# Nanobody edits at the surface of a bacterial phosphoribosyltransferase domain

The target is a bacterial phosphoribosyltransferase domain-containing protein. The site addressed by the nanobody consists largely of loops, flanked by strands and a short stretch of helix.

Target sequence: MNDTFCIPSNFQLVYQPQAIAGAVERMGRDIGVWADQVWRESHTDLLAIPILRGAIFFFADLVRAIPHSVEIAPARTWAYEDTENNKQRPQVQVNLEQVPAKGRSVLLVDDICDSGRTLHVLKQALLQAGARVVKSAVLVKRELPGENMDPDWIGFTYKGPEWLVGYGMDDCDRFRNLPGVYTILQAEKK

Starting nanobody: QVQLQESGGGLVQTGGSLRLSCKASGRTFSINIMAWSRQAPGKQREFVASIWTGNGSTYYSGSVKGRFTVSRDNAKETVYLQMNDLKPEDSAVYYCAAGEFREYGGRRSGKTYWGRGTQVTVSS

Predicted starting complex, target first:
């Protein structure tokens, strides 16, 4: 492998690493206020849950920016088609088997919120499992009406339909490790 | 796998109206959002309006809100941009785009599909 990251020429930079770091620092401070309140009220740490794999880098940087101890429990989600509805509304599945949510104040961390469906499904599952409160942070929120909620902390808002890649977000499992966030541009002609 | 074809551009006088169309074909079931963007010579492409194909929700840039309306024909997989009260600064190549939400795709690779664009020229 060569020493420099070979970024495809049709990737266009959207968020520089420095801008991401600034957003992470701001969110870490704000979440720290909540973490302090939770500790004072219940003598428990926040339970921070990254939605893997996409949130892997954002989560790592974000929790290290929170000036309080957090407990970490990872979660994965996947989608499947609902055969009674069209494909635009797939069902989201979660696995919380090893997530000790009962009585806890939970911080969900995800890379991007498009429809809000993933965060909604996870929040409902965590509340059903006995979580006291569930809040969420995303690096990017796409500017659309969500189905059920806006995230509690948002790094950036993004307009338009473009696919985002980098800083955990993949293109067919590739490019998650780009240090910034890019869009993928395509030529208009064949 | 998705092709987008814009139509409806042309020359119009200030204060006039045009209606753009964008027909989607191919594997359109994976498309979650359709949008209009525009690019004037020497300027960056800018977002104009979008529509979520699942529930019809729309979103507009501040520069066109109140003047432009995006809509979808339920039966024809066609998105429209009704442009009213046109101004010279609306002159641009207008592109239709289609995207996938990360949450809805079975495959973790989405693409942004773009049409070829249609020219809108607003004369004084």
């Amino acid at each position: 492998m060569n020493d420099t990251f070979c970024i495809p020429s049709n990737f266009q930079l959207v968020y520089q690493p420095q801008a991401i770091a600034g957003a992470v620092e701001r969110m870490g401070r704000d979440i720290g206020v909540w973490a302090d309140q939770v500790w004072r009220e219940s003598h428990t740490d926040l339970l921070a849950i990254p939605i893997l794999r996409g949130a892997i880098f954002f989560f790592a940087d974000l929790v290290r920016a929170i000036p309080h101890s957090v407990e970490i429990a990872p979660a994965r989600t996947w989608a499947y088609e609902d055969t009674e509805n069209n494909k635009q509304r797939p069902q989201v599945q979660v696995n919380l088997e090893q997530v000790p949510a009962k009585g806890r104040s939970v911080l969900l961390v995800d890379d991007i919120c498009d429809s809000g469906r993933t965060l909604h499904v996870l929040k409902q599952a965590l509340l059903q499992a006995g979580a006291r409160v569930v809040k969420s942070a995303v690096l990017v929120k796409r500017e659309l009406p969500g189905e059920n909620m806006d995230p509690d902390w948002i790094g950036f808002t993004y307009k338009g339909p473009e696919w985002l890649v980098g800083y955990g977000m993949d293109d067919c499992d590739r490019f998650r490790n780009l240090p910034g966030v890019y869009t993928i541009l395509q030529a208009e002609k064949k | 796998q998705v092709q987008l074809q814009e139509s409806g551009g042309g020359l119009v006088q200030t204060g006039g109206s045009l209606r753009l169309s964008c027909k989607a074909s191919g594997r359109t079931f994976s498309i979650n959002i359709m949008a209009w963007s525009r690019q004037a010579p020497g300027k960056q492409r800018e977002f104009v309006a979008s529509i979520w194909t699942g529930n019809g929700s729309t979103y507009y840039s501040g520069s066109v809100k109140g003047r432009f309306t995006v809509s979808r024909d339920n039966a024809k997989e066609t998105v429209y941009l009704q442009m009213n009260d046109l101004k010279p600064e609306d002159s641009a190549v207008y592109y239709c785009a289609a995207g996938e939400f990360r949450e809805y795709g079975g495959r973790r690779s989405g693409k942004t599909y773009w049409g070829r664009g249609t020219q809108v020229t607003v004369s004084s």

Residues are numbered sequentially along each chain, not by an antibody scheme. All structures and effects come from computational prediction, and none is confirmed by experiment. Each design edits the working design, the best so far, and is compared with it.

## The CDR3 loop

The first design carries R108I in CDR3, where the arginine forms a backbone-to-backbone hydrogen bond with target C172. The edit is predicted to be strongly deleterious and is not kept. No reliable complex emerges. Isoleucine retains the same backbone groups, so its branched side chain may instead disturb the shape of the loop.

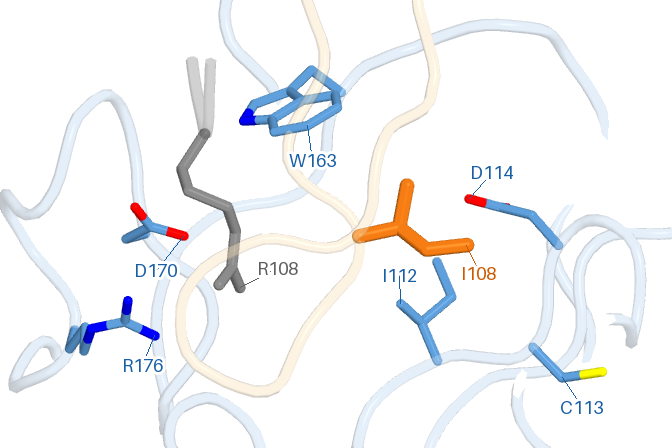
R108I laid onto the earlier pose near target C113, D114, W163 and D170, with the old side chain gray, the new one orange and target residues blue. In every panel, a dashed line is a polar contact in that particular model; the text goes by what most predictions agree on, which may be fewer bonds.

G99M and E100K change adjacent CDR3 positions, where G99 grazes target P161 and E100 lies against target W163. The modelled interface improves greatly, and both edits enter the working design. M99 packs against target R142, L144 and P161, while K100 forms a salt bridge with target E81. Added nonpolar contact and complementary charge could both contribute, but their effects are not separated.

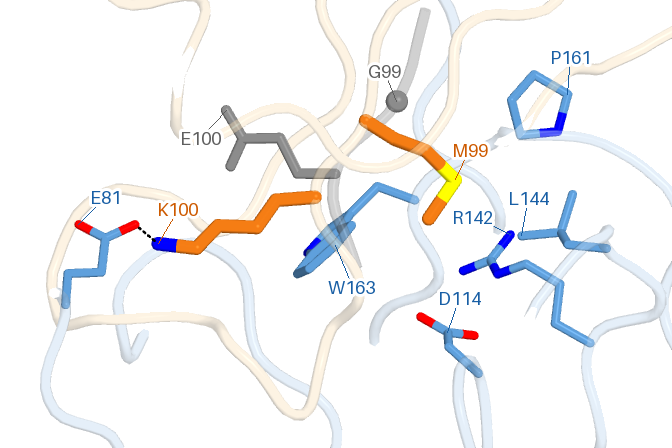
G99M and E100K with target E81, R142, L144, P161 and W163.

Y104R replaces a CDR3 tyrosine that rests on target R89, P90, S115 and R117. This design is predicted to bind far more weakly and is dropped. Its placement on the target is uncertain. The aromatic ring probably suits the proline and the aliphatic parts of the target arginines, whose charge could repel another arginine.

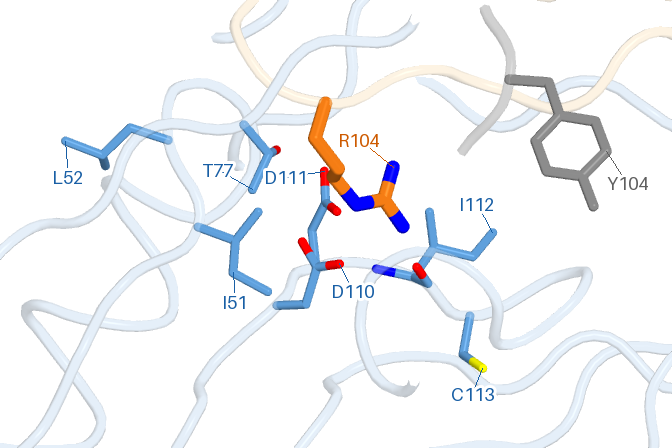
Y104R laid onto the earlier pose, with target I51, L52, T77 and D110 to C113.

## CDR2 and CDR3 contacts

In CDR2, T53Q alters a threonine that hydrogen-bonds to target Q88. The edit is predicted to weaken binding and is not retained. Q53 makes no consistent target contact, and binder G110 loses a backbone hydrogen bond to target W163. The short threonine may position its polar group better than the flexible glutamine.

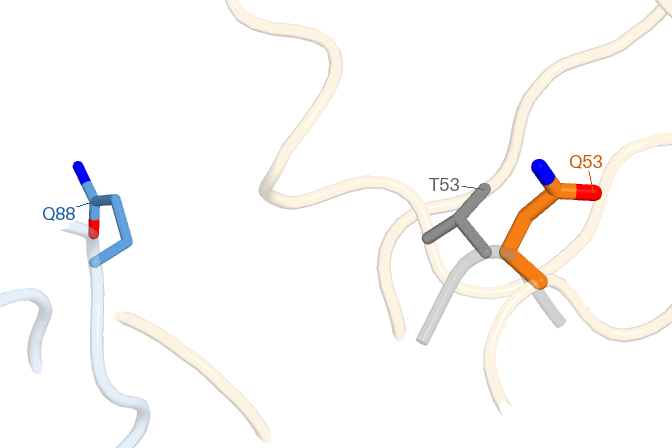
T53Q beside target Q88.

F101D and Y104T together remove CDR3 aromatic rings: F101 lies on target D114 and S115, and Y104 on target R89, P90, S115 and R117. The modelled interface deteriorates sharply, so neither edit is kept. The model finds no dependable binding mode. Lost packing and an acid introduced near target D114 are both plausible causes.

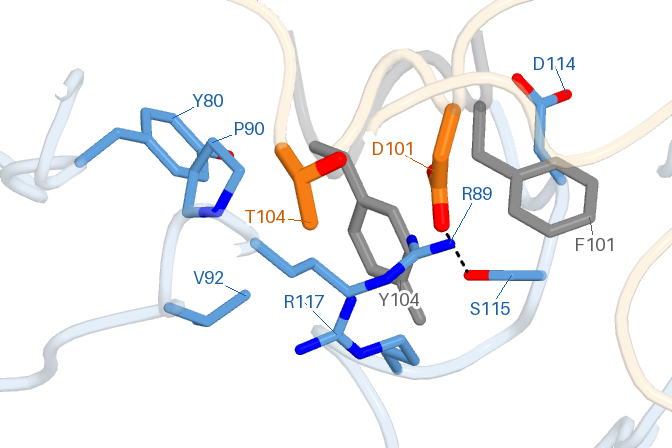
F101D and Y104T with target R89, P90, D114, S115 and R117.

A97G removes the methyl group at the base of CDR3 that contacts target P161. It is predicted to be highly deleterious and is discarded. No well-defined complex forms in the model. Glycine may both leave a gap over the proline and loosen the base of the loop.

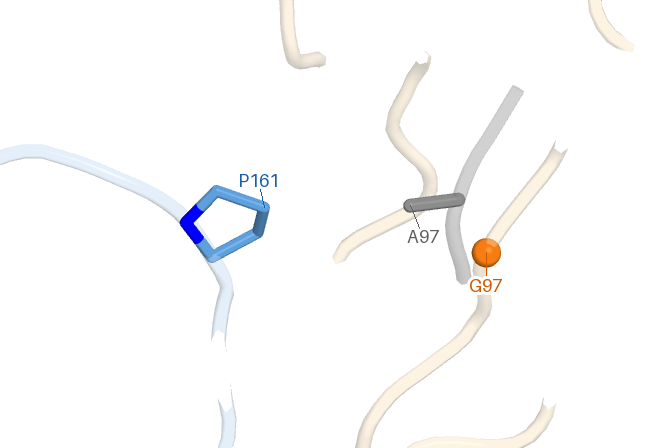
A97G beside target P161.

The next design combines Y59Q in CDR2 with K111R in CDR3. Y59 packs against target E143 and P145, while K111 only brushes target W163 and D171. The pair is predicted to strengthen binding and joins the working design. Q59 lies against target P145 and K159, and R111 forms a salt bridge with target D171. Arginine may engage the carboxylate more readily than lysine, although neither edit is tested alone.

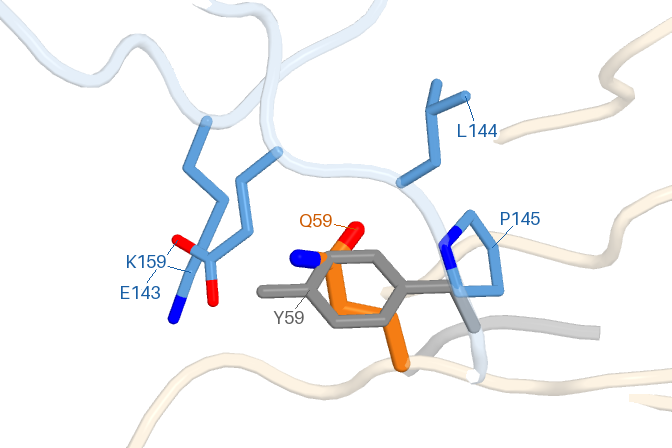
Y59Q with target E143, L144, P145 and K159.

Y104L and T112Y both lie in CDR3. Y104 now contacts target P90 and R117, and T112 packs against target P161 while hydrogen-bonding to the backbone of target P161 and W163. Together they are predicted to weaken binding greatly, and both are dropped. L104 moves to a nonpolar patch including target I51, V92 and L122, while Y112 rests on target W163 and I184 without the threonine's hydrogen bonds. Binder E103 also loses contact with target D114, suggesting that the new packing comes at the cost of the loop's fit.

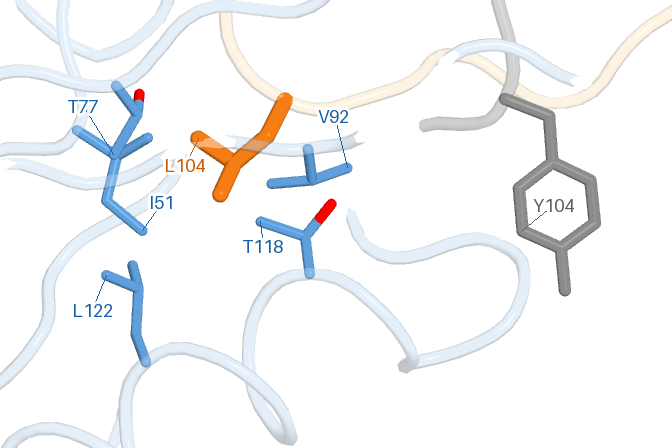
Y104L with the old binder laid onto the new pose, showing target I51, T77, V92, T118 and L122.

S109M enlarges a CDR3 serine that has no persistent target contact in the working design. The modelled interface deteriorates, and the serine stays. M109 only skims target E81, and binder E103 loses its hydrogen bond to the backbone of target D114. The larger side chain may shift the loop while adding little packing.

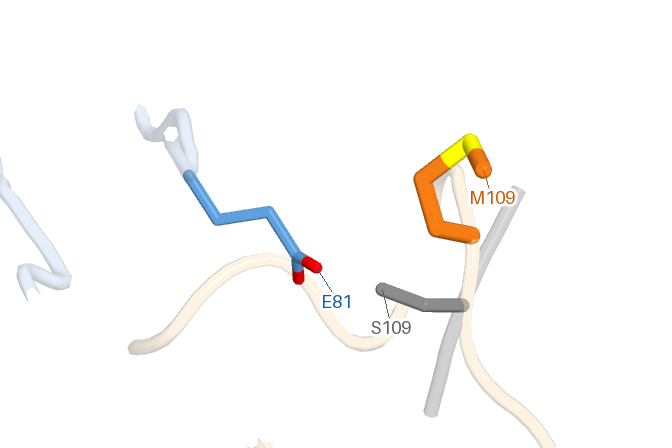
S109M near target E81.

S57T adds a methyl group to a CDR2 serine that sits against target P145. The design is predicted to bind much more weakly and is set aside. T57 touches target P145 and G146, while binder W52 loses contact with target L144. Branching may crowd this loop, but the contacts do not explain so large an effect.

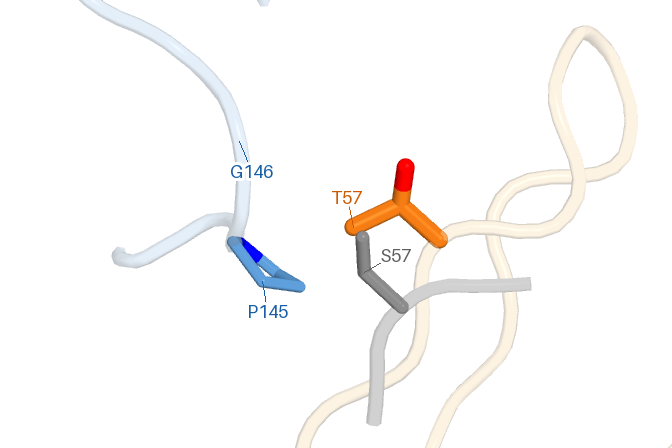
S57T with target P145 and G146.

## CDR1 and the neighbouring loops

I33K in CDR1 is paired with R107H in CDR3. I33 packs against target L144 and P145, and R107 forms a salt bridge with target D173 while lying near the like charge of target R53. The combination is predicted to be strongly deleterious and is not adopted. The nanobody has no reliable docked position. Lysine puts charge on a nonpolar patch and histidine probably gives up the salt bridge, so either could be responsible.

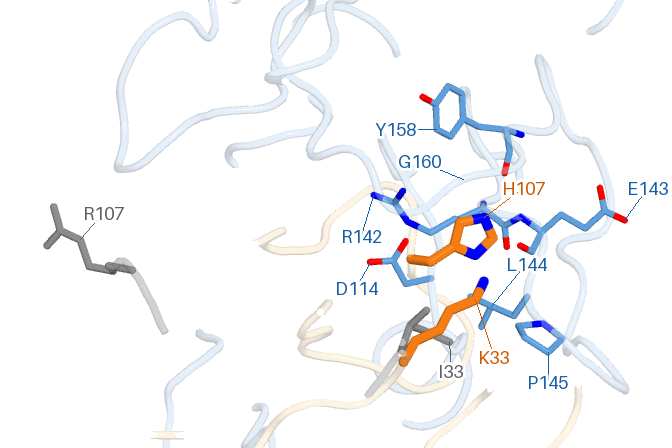
I33K and R107H laid onto the earlier pose, with target D114, R142, L144, P145 and Y158.

F29W enlarges a CDR1 ring that contacts target Q88. The edit is predicted to be neutral, and the working design keeps phenylalanine. W29 makes only glancing contact with target T83 and K87, which suggests a peripheral position where extra bulk adds little.

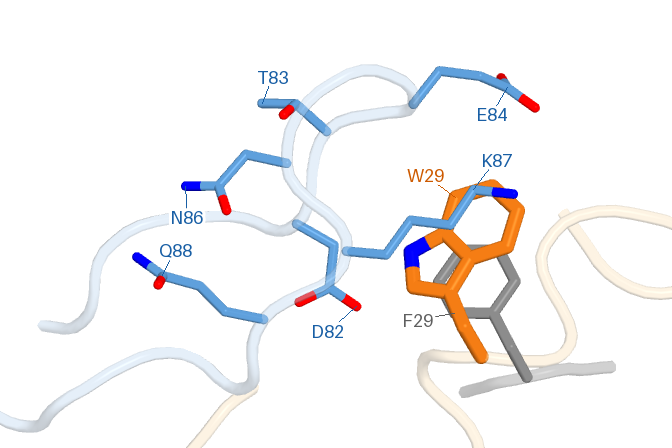
F29W near target T83, K87 and Q88.

R108W changes the CDR3 arginine, which now makes only marginal contact with target C172. The modelled interface deteriorates markedly, and the edit is dropped. W108 does pack against target C172, so direct contacts do not account for the loss. As with R108I, a hydrophobic replacement may alter the loop or remove charge useful near the target's acidic residues.

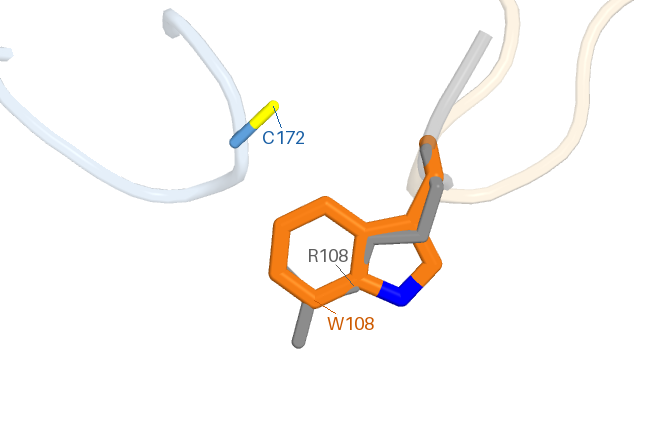
R108W beside target C172.

K100E restores the starting glutamate and is combined with T112Y. In CDR3, K100 pairs with target E81, and T112 hydrogen-bonds to the backbone of target P161 and W163. This design is predicted to bind far more weakly and is not carried forward. Its binding geometry is unresolved. Repulsion from target E81 and loss of the threonine's hydrogen bonds may each play a part.

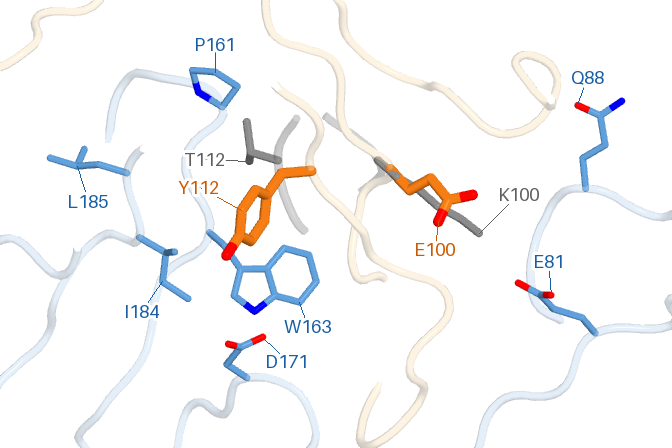
K100E and T112Y with target E81, P161, W163 and I184.

S50I in CDR2 accompanies F101M in CDR3. S50 lightly touches target P145, and F101 lies across target D114, S115 and L144. The pair is predicted to weaken binding substantially, and neither edit is retained. I50 packs against target P145, but binder I33 loses that contact. M101 keeps target S115 and L144 but not D114, and binder R102 loses its hydrogen bond to the backbone of target D170. Crowding at the proline or loss of the flat ring could explain the result.

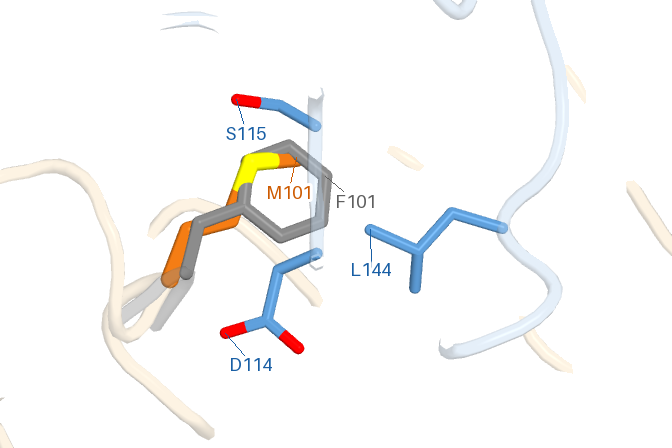
F101M with target D114, S115 and L144.

W52R replaces a CDR2 tryptophan that rests on target L144 and P145. The edit is predicted to be beneficial and enters the working design. R52 still packs against target P145 and adds hydrogen bonds to the backbone of target P145 and E147. Arginine probably suits this loop because its aliphatic stem covers the proline while its tip reaches backbone carbonyls.

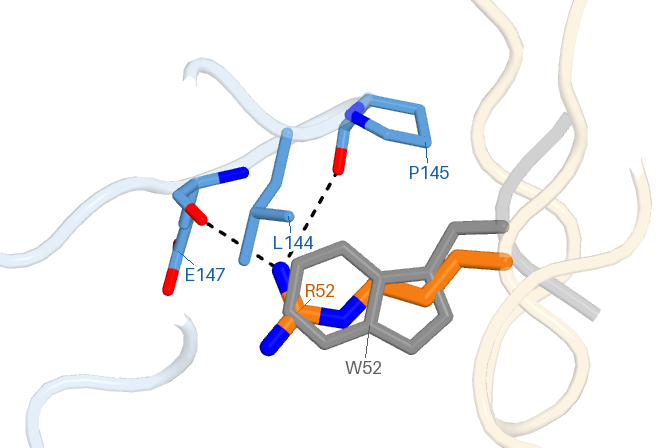
W52R with target L144, P145 and E147.

## The interface as a whole

The best design overall carries W52R, Y59Q, G99M, E100K and K111R. It has a confidently modelled interface and is predicted to bind far more tightly than the starting nanobody.

Final nanobody: QVQLQESGGGLVQTGGSLRLSCKASGRTFSINIMAWSRQAPGKQREFVASIRTGNGSTQYSGSVKGRFTVSRDNAKETVYLQMNDLKPEDSAVYYCAAMKFREYGGRRSGRTYWGRGTQVTVSS

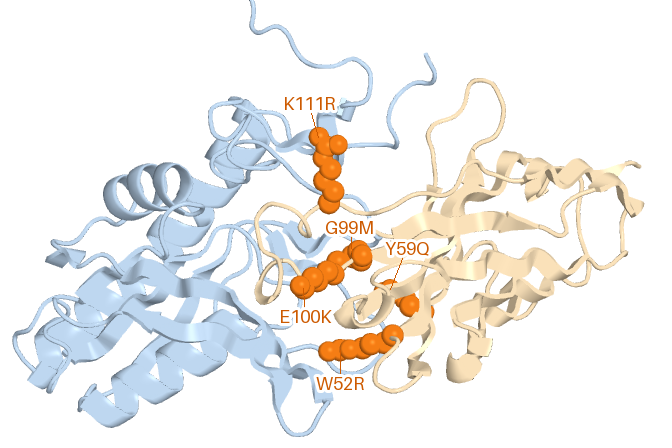
The final complex, with the target pale blue, the nanobody pale orange and side chains that differ from the start as orange spheres.

The predictions favor a CDR3 that meets the target's acids with positive charge: binder K100 at target E81, R102 at D170, R111 at D171 and R107 at D173. They also favor nonpolar cover of target P161 by binder A97 and M99, and of target P145 by binder I33. Aromatic rings appear to suit binder positions 101 and 104, beside target S115 and P90 respectively. Hydrogen bonds to the target backbone come from binder R52, R102, E103 and T112, and binder Q59 lies between target P145 and K159. Several of these preferences rest on paired edits, and R102 and E103 are never varied.

The predictions argue against glycine at binder position 97, arginine at 104, hydrophobic replacements for R108, and enlargement of the small polar residues T53, S57 and S109. Added contact alone is a poor guide, since the modelled interface appears to depend on keeping the loops in register.